Reading a Loop-and-Strand Site, One Mutation at a Time

One leucine stands out on this target. It sits in a loop, it is greasy, and a cluster of side chains from the binder closes around it. The target is an iron-sulfur binding oxidoreductase from Cucumis, and the sequence shown may be one domain of it. The binder is a 94-residue minibinder. The structures and the binding outcomes here are all computed; none has been measured.

Target sequence: MSSDFGEHVGEHAGRKYQFRSGGAFRSIDNCAKDRVVVEIATWSLTVVSEKLQVELKLRAVVAAAIALFTKGKLYRFKIQVDAKTNCGSSVQTYDVEVWIPLVGKWEVRSHRLCS

Starting binder sequence: QVISPRKLRRMRRLVRKLDKEDGSFEEVIEEFVEKLPEEDPKDVFFRVMLKLQDIAHRKALRIKSEKRRKEFLENAYGLFDIVAESVDDALARQ

In silico complex, binder last:
Amino acid sequence: MSSDFGEHVGEHAGRKYQFRSGGAFRSIDNCAKDRVVVEIATWSLTVVSEKLQVELKLRAVVAAAIALFTKGKLYRFKIQVDAKTNCGSSVQTYDVEVWIPLVGKWEVRSHRLCS
Amino acid sequence: QVISPRKLRRMRRLVRKLDKEDGSFEEVIEEFVEKLPEEDPKDVFFRVMLKLQDIAHRKALRIKSEKRRKEFLENAYGLFDIVAESVDDALARQ
């Protein structure tokens, strides 16, 4: 569980521990074909691509999980990509965490190149 | 009784504030009240919260006044807090 999300924009004071039943991650079955998963993962790659200055093209969402909070949703993705450099393409896998608030801007919380 | 009469009254009060145009929140809250004692509380929470957030998101986008949108969202968050509390209570009784 990430305590940051109980305190995200519009935080309700003194309430973060009451999300115990919420905030647990649940795997998303058949995530590679889930339209919502693919949409958010694709958007997240545009953010990661800009930060890393590398063209990243979605190959597949290998795994996805979602946690529900009262003020939004937290997604975790494992995303296989084609990373394009001046020397050609390589296949990489990223772990990406995305906050989707009920209202407001989507936020890439973290990204990490796996192996 | 899984949901106390006090929590039920609080939920219904907030639903009345939220559902001025239709019964979208009421319909989902009725499902929540009916299903919480019958199913795994974690599954009920997940299903109900997804529906509530979708409704709140769609309705909030249609509210042009920032002041009224904030009031709507505060009421929605209050309702969602009671739902989460009720699920926590149900899990604690096991």

That leucine is the target's L102. In the starting model, the binder's Q53, A56, L73 and Y77 pack against it, and the side chain of H57 hydrogen-bonds to its backbone. Around it lie a greasy strand patch (I66, L68, F69), a polar stretch (T70 to K73), and a loop holding S21 and the positively charged R20 and R26. Two binder helices cover the site: helix 3 supplies residues 42 to 57, and helix 4 supplies residues 73 to 88. Each mutant below is compared with the running best, which at first is the starting design.

Problem: The first mutation is D43S, on helix 3. The binder's D43 forms a salt bridge with the target's R26. What does D43S do to the strength of the complex?

Solution: It weakens it, by prediction, and the starting design remains the running best. S43 has only marginal contact with R26, and F45 no longer packs on the target's G22. The likely reason is charge: serine is neutral and cannot form a salt bridge with arginine.

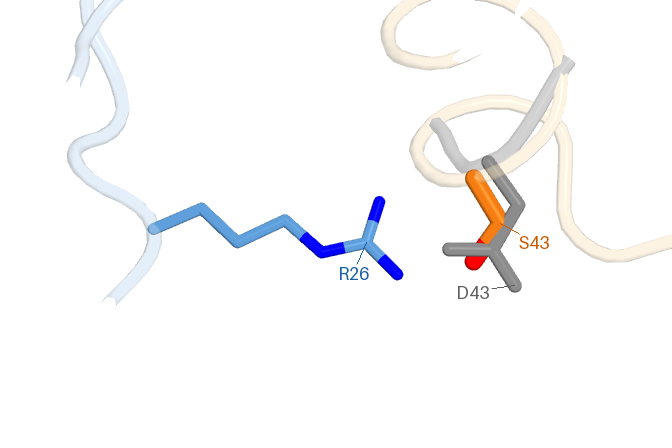
Close-up of D43S beside the target's R26, with the old side chain in gray, the new one in orange and the target in blue. Only one of the repeated predictions is pictured each time, with dashes for its possible hydrogen bonds; only those that persist from model to model count as bonds in the text.

Problem: F80 on the binder's helix 4 packs on the target's T70. Does F80I undermine what the running best already does well against the target?

Solution: Yes, it is predicted to undermine it badly, and the running best stays. I80 still packs on T70, though F45 loses its contact with G22. Isoleucine is smaller than phenylalanine and not aromatic, which may matter here, but the contacts alone don't account for so large a drop.

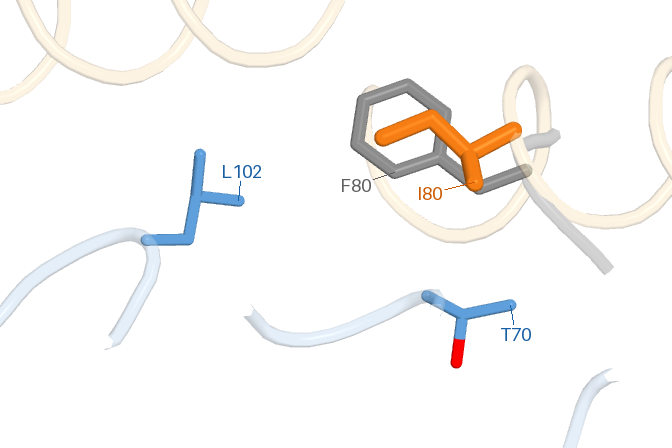
Close-up of F80I, with the target's T70 and L102.

Problem: This mutant changes two helix 4 residues, D81L/D88L. D81 has only a slight contact with the target's T70, while the side chain of D88 hydrogen-bonds to the backbone of S21. Is the D81L/D88L variant predicted to strengthen or weaken binding to the target?

Solution: It is predicted to weaken it, by a wide margin, so the running best is unchanged. L81 now packs on T70, and L88 packs on R15 and F19. Y77 and F80 gain contacts, but Q53, A56 and H57 all lose theirs with L102. Leucine's side chain cannot hydrogen-bond, which probably contributes; the two mutations are not separated.

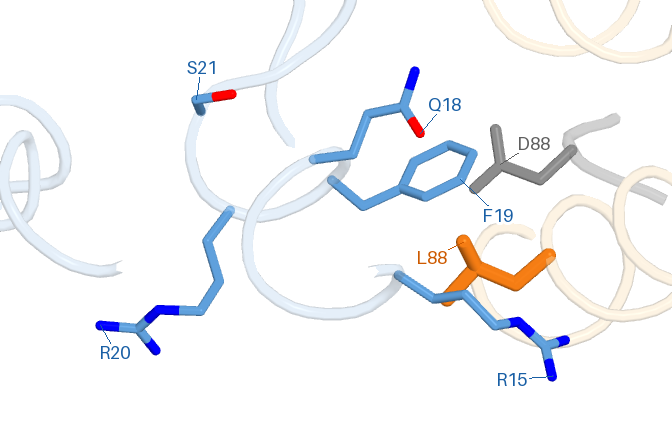
Close-up of D88L, with the target's R15, Q18, F19, R20 and S21.

Problem: Take F46D/Q53E, both on helix 3. F46 packs on the target's R26, I66 and L68. Q53 hydrogen-bonds through its side chain to the backbone of F69 and packs on G72 and L102. Quick question: does F46D/Q53E make the binder bind the target better?

Solution: No, it is predicted to bind far worse, and the running best holds. The model no longer settles on a trustworthy placement, so no new contacts can be read. A plausible factor is a charged aspartate where an aromatic ring met greasy I66 and L68, though the pair can't be untangled.

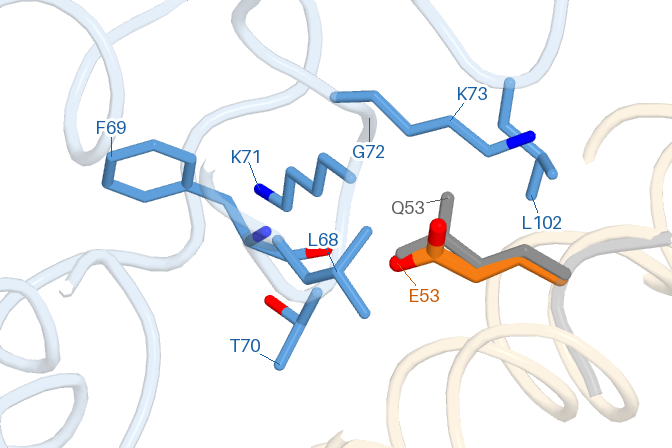
Close-up of Q53E laid onto the earlier design's pose, with the target's L68, F69, T70, K71, G72, K73 and L102.

Problem: E85 sits on helix 4 and has no lasting contact with the target. What does E85K do to the strength of the complex?

Solution: Nothing notable is predicted, and the running best is kept. K85 has no lasting contact either. Even a reversed charge seems to count for little at this position, probably because the side chain isn't engaged with the target.

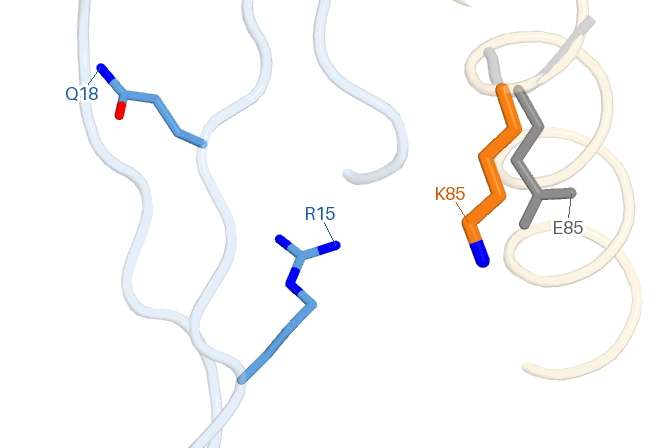
Close-up of E85K, with the target's R15 and Q18.

Problem: L50V/D88H touches both helices. L50, on helix 3, packs on the target's L68; D88, on helix 4, hydrogen-bonds to the backbone of S21. Does L50V/D88H undermine what the running best already does well against the target?

Solution: Yes, the predicted loss is large, and the running best stays. The pose is too uncertain to say what V50 or H88 touches. Valine is smaller than leucine, and histidine lacks aspartate's negative charge; either change could hurt, and this mutant doesn't say which does.

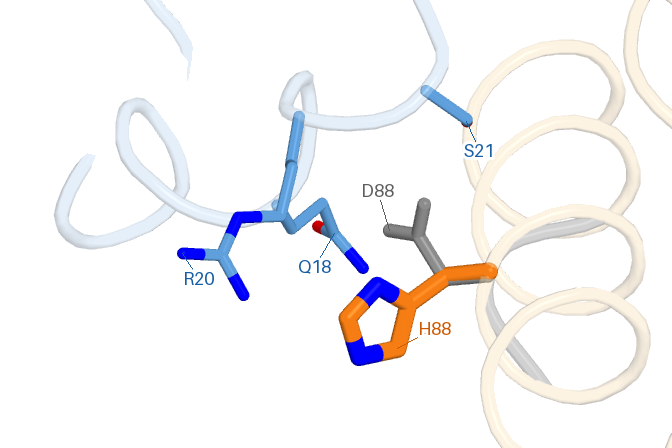
Close-up of D88H laid onto the earlier design's pose, with the target's Q18, R20 and S21.

Problem: F46W/Y77Q alters one residue on each helix. F46 packs on the target's R26, I66 and L68, and Y77 packs on K71 and L102. Is the F46W/Y77Q variant predicted to strengthen or weaken binding to the target?

Solution: It is predicted to weaken it, and the running best is unchanged. W46 keeps all three of the old contacts. Q77 keeps K71 and hydrogen-bonds to the backbone of T70, but loses L102. F80 gains L102, while Q53, A56 and H57 let go of it. Thinner cover over L102 is a likely reason, with neither mutation singled out.

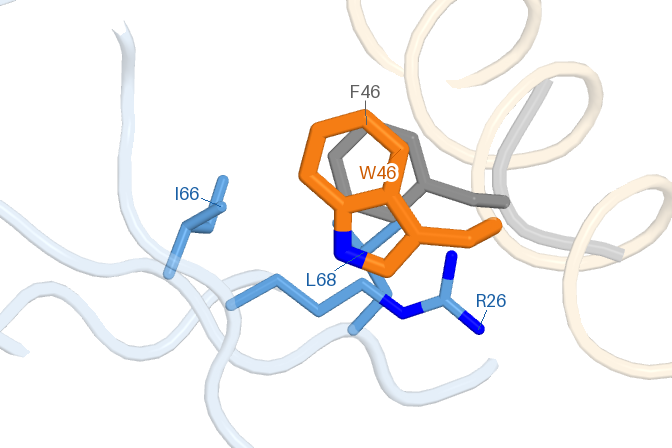
Close-up of F46W, with the target's R26, I66 and L68.

Problem: K42I/R62A replaces two positively charged residues on helix 3. K42 only grazes the target's R26, and R62 has no lasting contact. Quick question: does K42I/R62A make the binder bind the target better?

Solution: Yes, predicted binding goes up, and this mutant becomes the running best. I42 lightly touches S21 and R26, A62 touches nothing, and Y77 adds packing on T70. Removing positive charge near an arginine may ease repulsion, but the contacts change little and the two mutations arrive together.

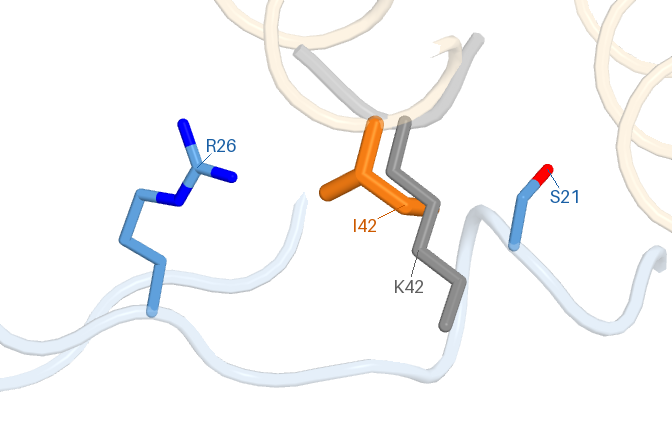
Close-up of K42I, with the target's S21 and R26.

Problem: A84, on helix 4, has a faint contact with the target's F19. What does A84I do to the strength of the complex?

Solution: It strengthens it, the model predicts, and A84I joins the running best. I84 packs on the target's R20. The bigger side chain probably covers surface that alanine is too small to reach.

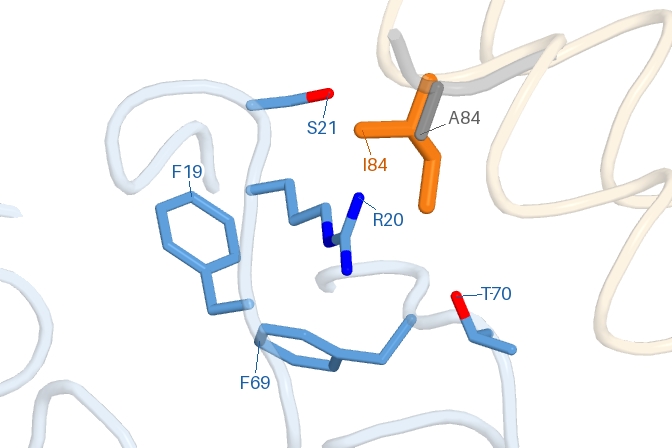
Close-up of A84I, with the target's F19, R20, S21, F69 and T70.

Problem: Q53I/F80Y returns to two positions seen earlier. Q53's side chain now hydrogen-bonds to the backbone of the target's F69 and G72 and packs on G72 and L102; F80 packs on T70. Does Q53I/F80Y undermine what the running best already does well against the target?

Solution: Yes, severely, according to the prediction, and the running best remains. There is no reliable placement from which to read contacts. Isoleucine can't make glutamine's side-chain hydrogen bonds, and tyrosine adds a polar group to F80's ring; which of these matters is left open.

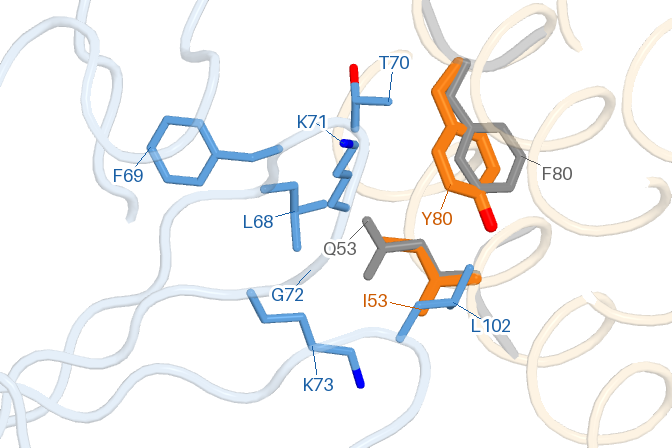
Close-up of Q53I and F80Y laid onto the earlier design's pose, with the target's L68, F69, T70, K71, G72, K73 and L102.

Problem: Now Q53 changes alone, to leucine. It starts from the same hydrogen bonds to F69 and G72 and the same packing on G72 and L102. Is the Q53L variant predicted to strengthen or weaken binding to the target?

Solution: Neither; predicted binding stays about the same, and the running best is kept. L53 gives up the hydrogen bonds but packs on L68 and L102, and the binder's D88 gains a salt bridge with R20. Greasy contact may be making up for the lost polar contact.

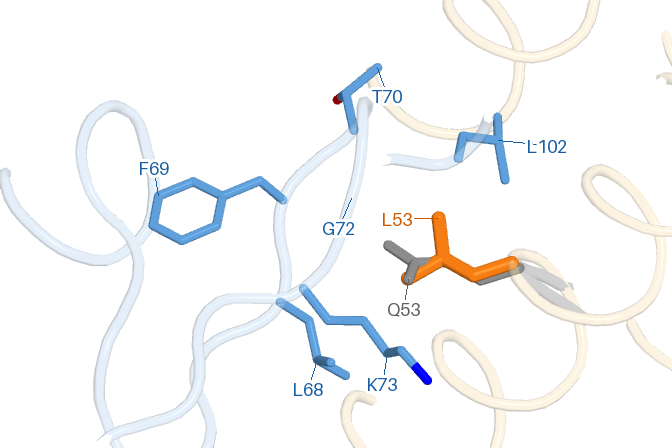
Close-up of Q53L, with the target's L68, F69, T70, G72, K73 and L102.

Problem: F46 still packs on the target's R26, I66 and L68. Quick question: does F46G make the binder bind the target better?

Solution: No, it is predicted to bind worse, and the running best stays. G46 has little more than a glancing contact with L68. I42 picks up packing on R26, but L73 loses L102. Glycine has no side chain to fill the space of a phenylalanine, which is the probable cause.

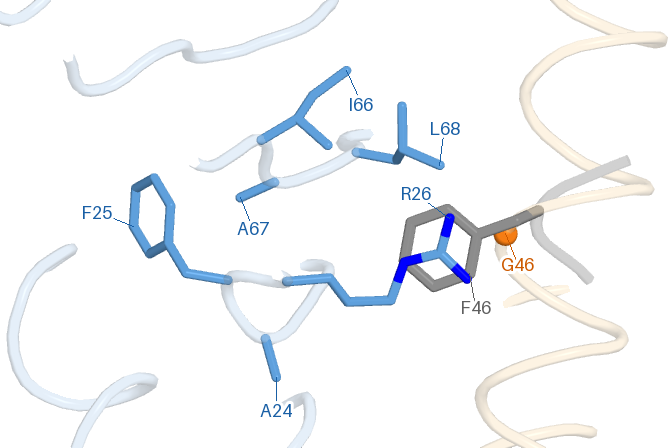
Close-up of F46G, with the target's A24, F25, R26, I66, A67 and L68.

Problem: D43E/M49L makes two conservative swaps on helix 3. D43 forms a salt bridge with the target's R26, and M49 packs on L68. What does D43E/M49L do to the strength of the complex?

Solution: Nothing notable, by prediction, so the running best doesn't change. E43 keeps the salt bridge, L49 keeps L68, and D81 gains packing on T70. Charge and greasiness are both preserved, which fits the flat result.

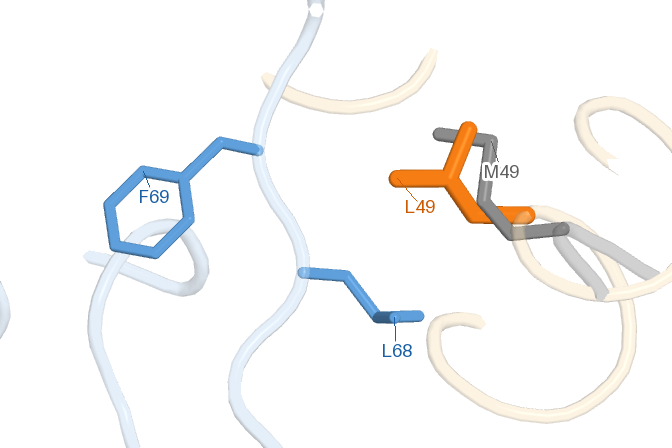
Close-up of M49L, with the target's L68 and F69.

Problem: D43E appears again, this time as D43E/F46L. D43 holds its salt bridge with the target's R26, and F46 packs on R26, I66 and L68. Does D43E/F46L undermine what the running best already does well against the target?

Solution: Yes, predicted binding weakens, and the running best holds. E43 has no lasting contact here, and L46 keeps R26 and L68 but drops I66. Leucine is smaller than phenylalanine and has no ring, which may be part of it, but the lost salt bridge clouds the picture.

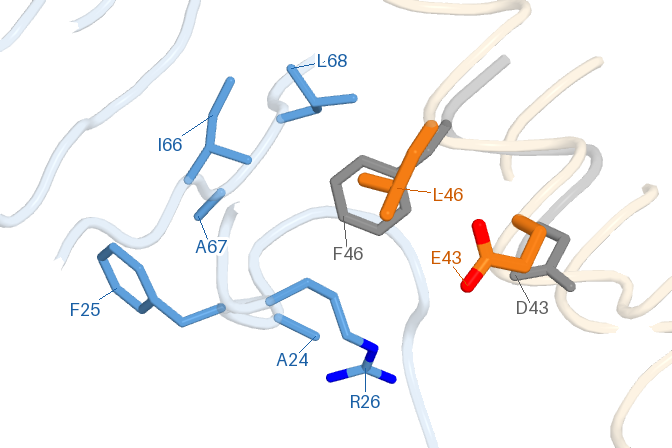
Close-up of F46L and D43E, with the target's A24, F25, R26, I66, A67 and L68.

Problem: D43F/D88V removes two acids, one from each helix. D43 pairs with the target's R26, and D88 hydrogen-bonds to S21. Is the D43F/D88V variant predicted to strengthen or weaken binding to the target?

Solution: It is predicted to weaken it greatly, and the running best stays in place. The modelled pose is not dependable enough to list contacts. Losing two negative charges at a site with arginines is a reasonable explanation, though the share of each mutation is unknown.

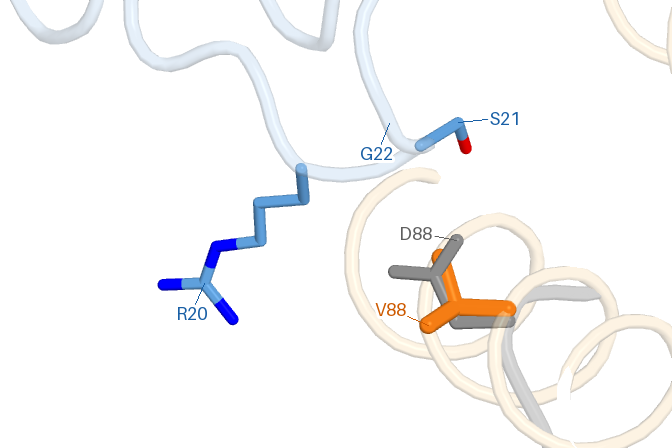
Close-up of D88V laid onto the earlier design's pose, with the target's R20, S21 and G22.

Problem: H57, on helix 3, hydrogen-bonds through its side chain to the backbone of the target's L102. Quick question: does H57T make the binder bind the target better?

Solution: No, predicted binding stays about the same, and the running best is retained. T57 keeps the hydrogen bond and also packs on L102, while D54 gains a salt bridge with K73. In exchange, Q53 loses G72, and A56 and L73 lose L102. Threonine is also polar and can hydrogen-bond, which probably helps it stand in.

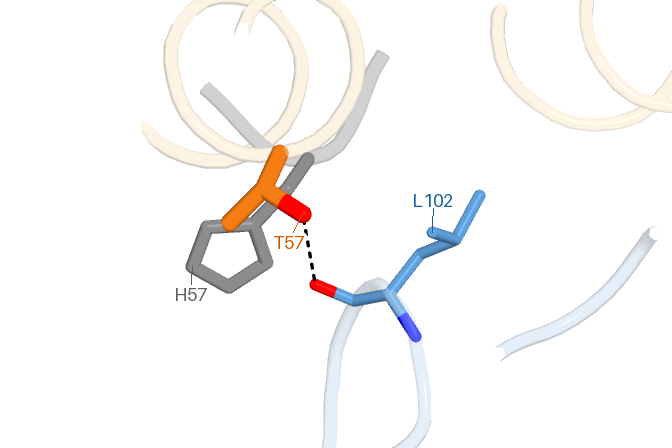
Close-up of H57T, with the target's L102.

Problem: M49L returns, now with a helix 4 partner, as M49L/V87T. M49 packs on the target's L68, and V87 has no lasting contact. What does M49L/V87T do to the strength of the complex?

Solution: It strengthens it, by prediction, and this mutant becomes the running best. L49 keeps L68, T87 packs on S21, and I42 now packs on S21 too. Extra contact at S21 is a likely reason. M49L was also part of a mutant with no notable change, which hints at V87T but doesn't prove it.

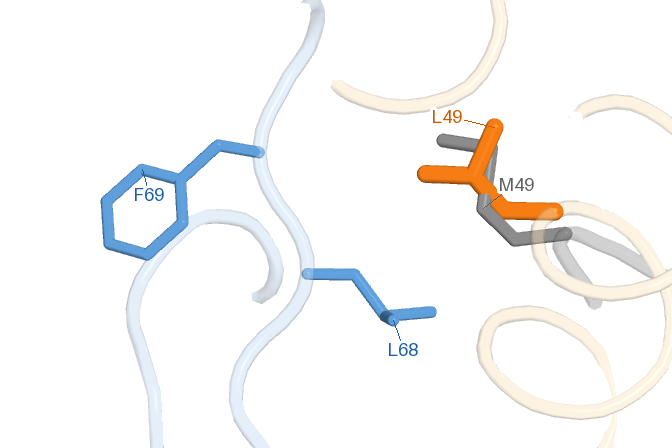
Close-up of M49L, with the target's L68 and F69.

Problem: L73, on helix 4, packs on the target's L102 and V103. Does L73I undermine what the running best already does well against the target?

Solution: No, it is predicted to keep pace, and the running best is unchanged. I73 keeps V103 but loses L102. The two side chains are equally greasy and similar in size, so a small effect is unsurprising.

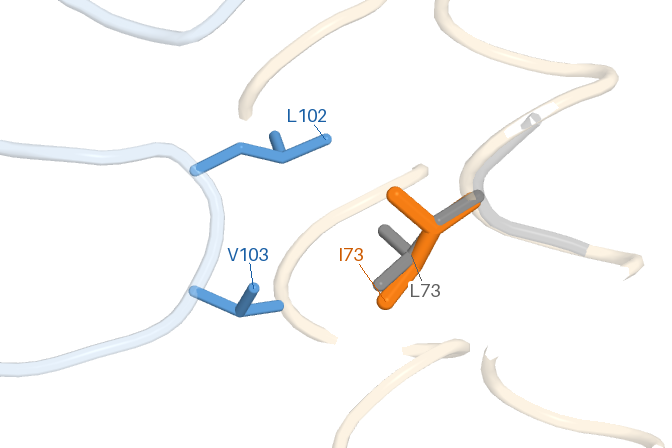
Close-up of L73I, with the old binder laid onto the new pose and the target's L102 and V103.

The overall best is therefore the running best that carries K42I, R62A, A84I, M49L and V87T. It is predicted to bind far better than the starting design.

Overall best binder sequence: QVISPRKLRRMRRLVRKLDKEDGSFEEVIEEFVEKLPEEDPIDVFFRVLLKLQDIAHRKALAIKSEKRRKEFLENAYGLFDIVIESTDDALARQ

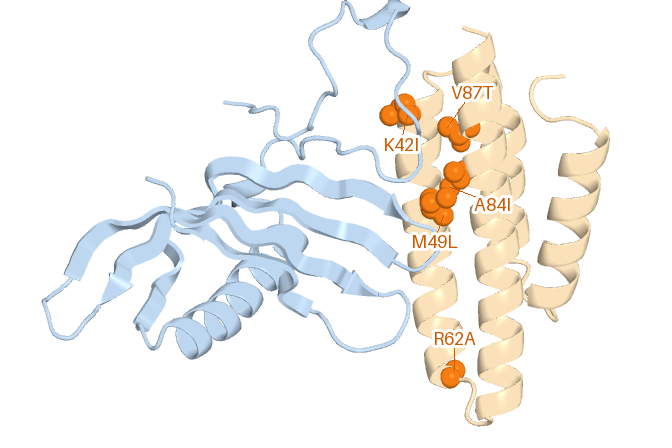
The whole final complex, with the target in pale blue, the binder in pale orange, and the side chains that differ from the start as orange spheres.

What does this target want from a binder? The predictions favor a negative charge at position 43, facing R26: serine there does worse, while glutamate can serve, though it doesn't hold the salt bridge in every model. Position 46 favors phenylalanine against R26, I66 and L68. Glycine alone does worse, and aspartate, leucine and tryptophan do worse in company with other mutations.

Positions 49 and 50 meet L68 with greasy side chains. Leucine or methionine seems to serve at 49; leucine is the safer choice at 50, where valine has been tried only alongside D88H. Position 53 accepts glutamine or leucine, while glutamate and isoleucine appear only in mutants that fall far behind. Around L102, position 57 tolerates histidine or threonine, and 73 tolerates leucine or isoleucine.

On helix 4, position 80 favors phenylalanine, since isoleucine alone costs a great deal. Position 84 favors a larger greasy residue over alanine, and threonine at 87 looks promising near S21. Aspartate is the one to keep at 88, where it hydrogen-bonds to S21; leucine, histidine and valine all coincide with large predicted losses, but always beside a second mutation. Position 85 looks free to vary.

In short, the predictions favor acids near the arginines, a full aromatic ring at 46 and 80, and greasy cover over L68 and L102. They advise against shrinking those rings, stripping out the acids at 43 and 88, or placing a charge where the target is greasy.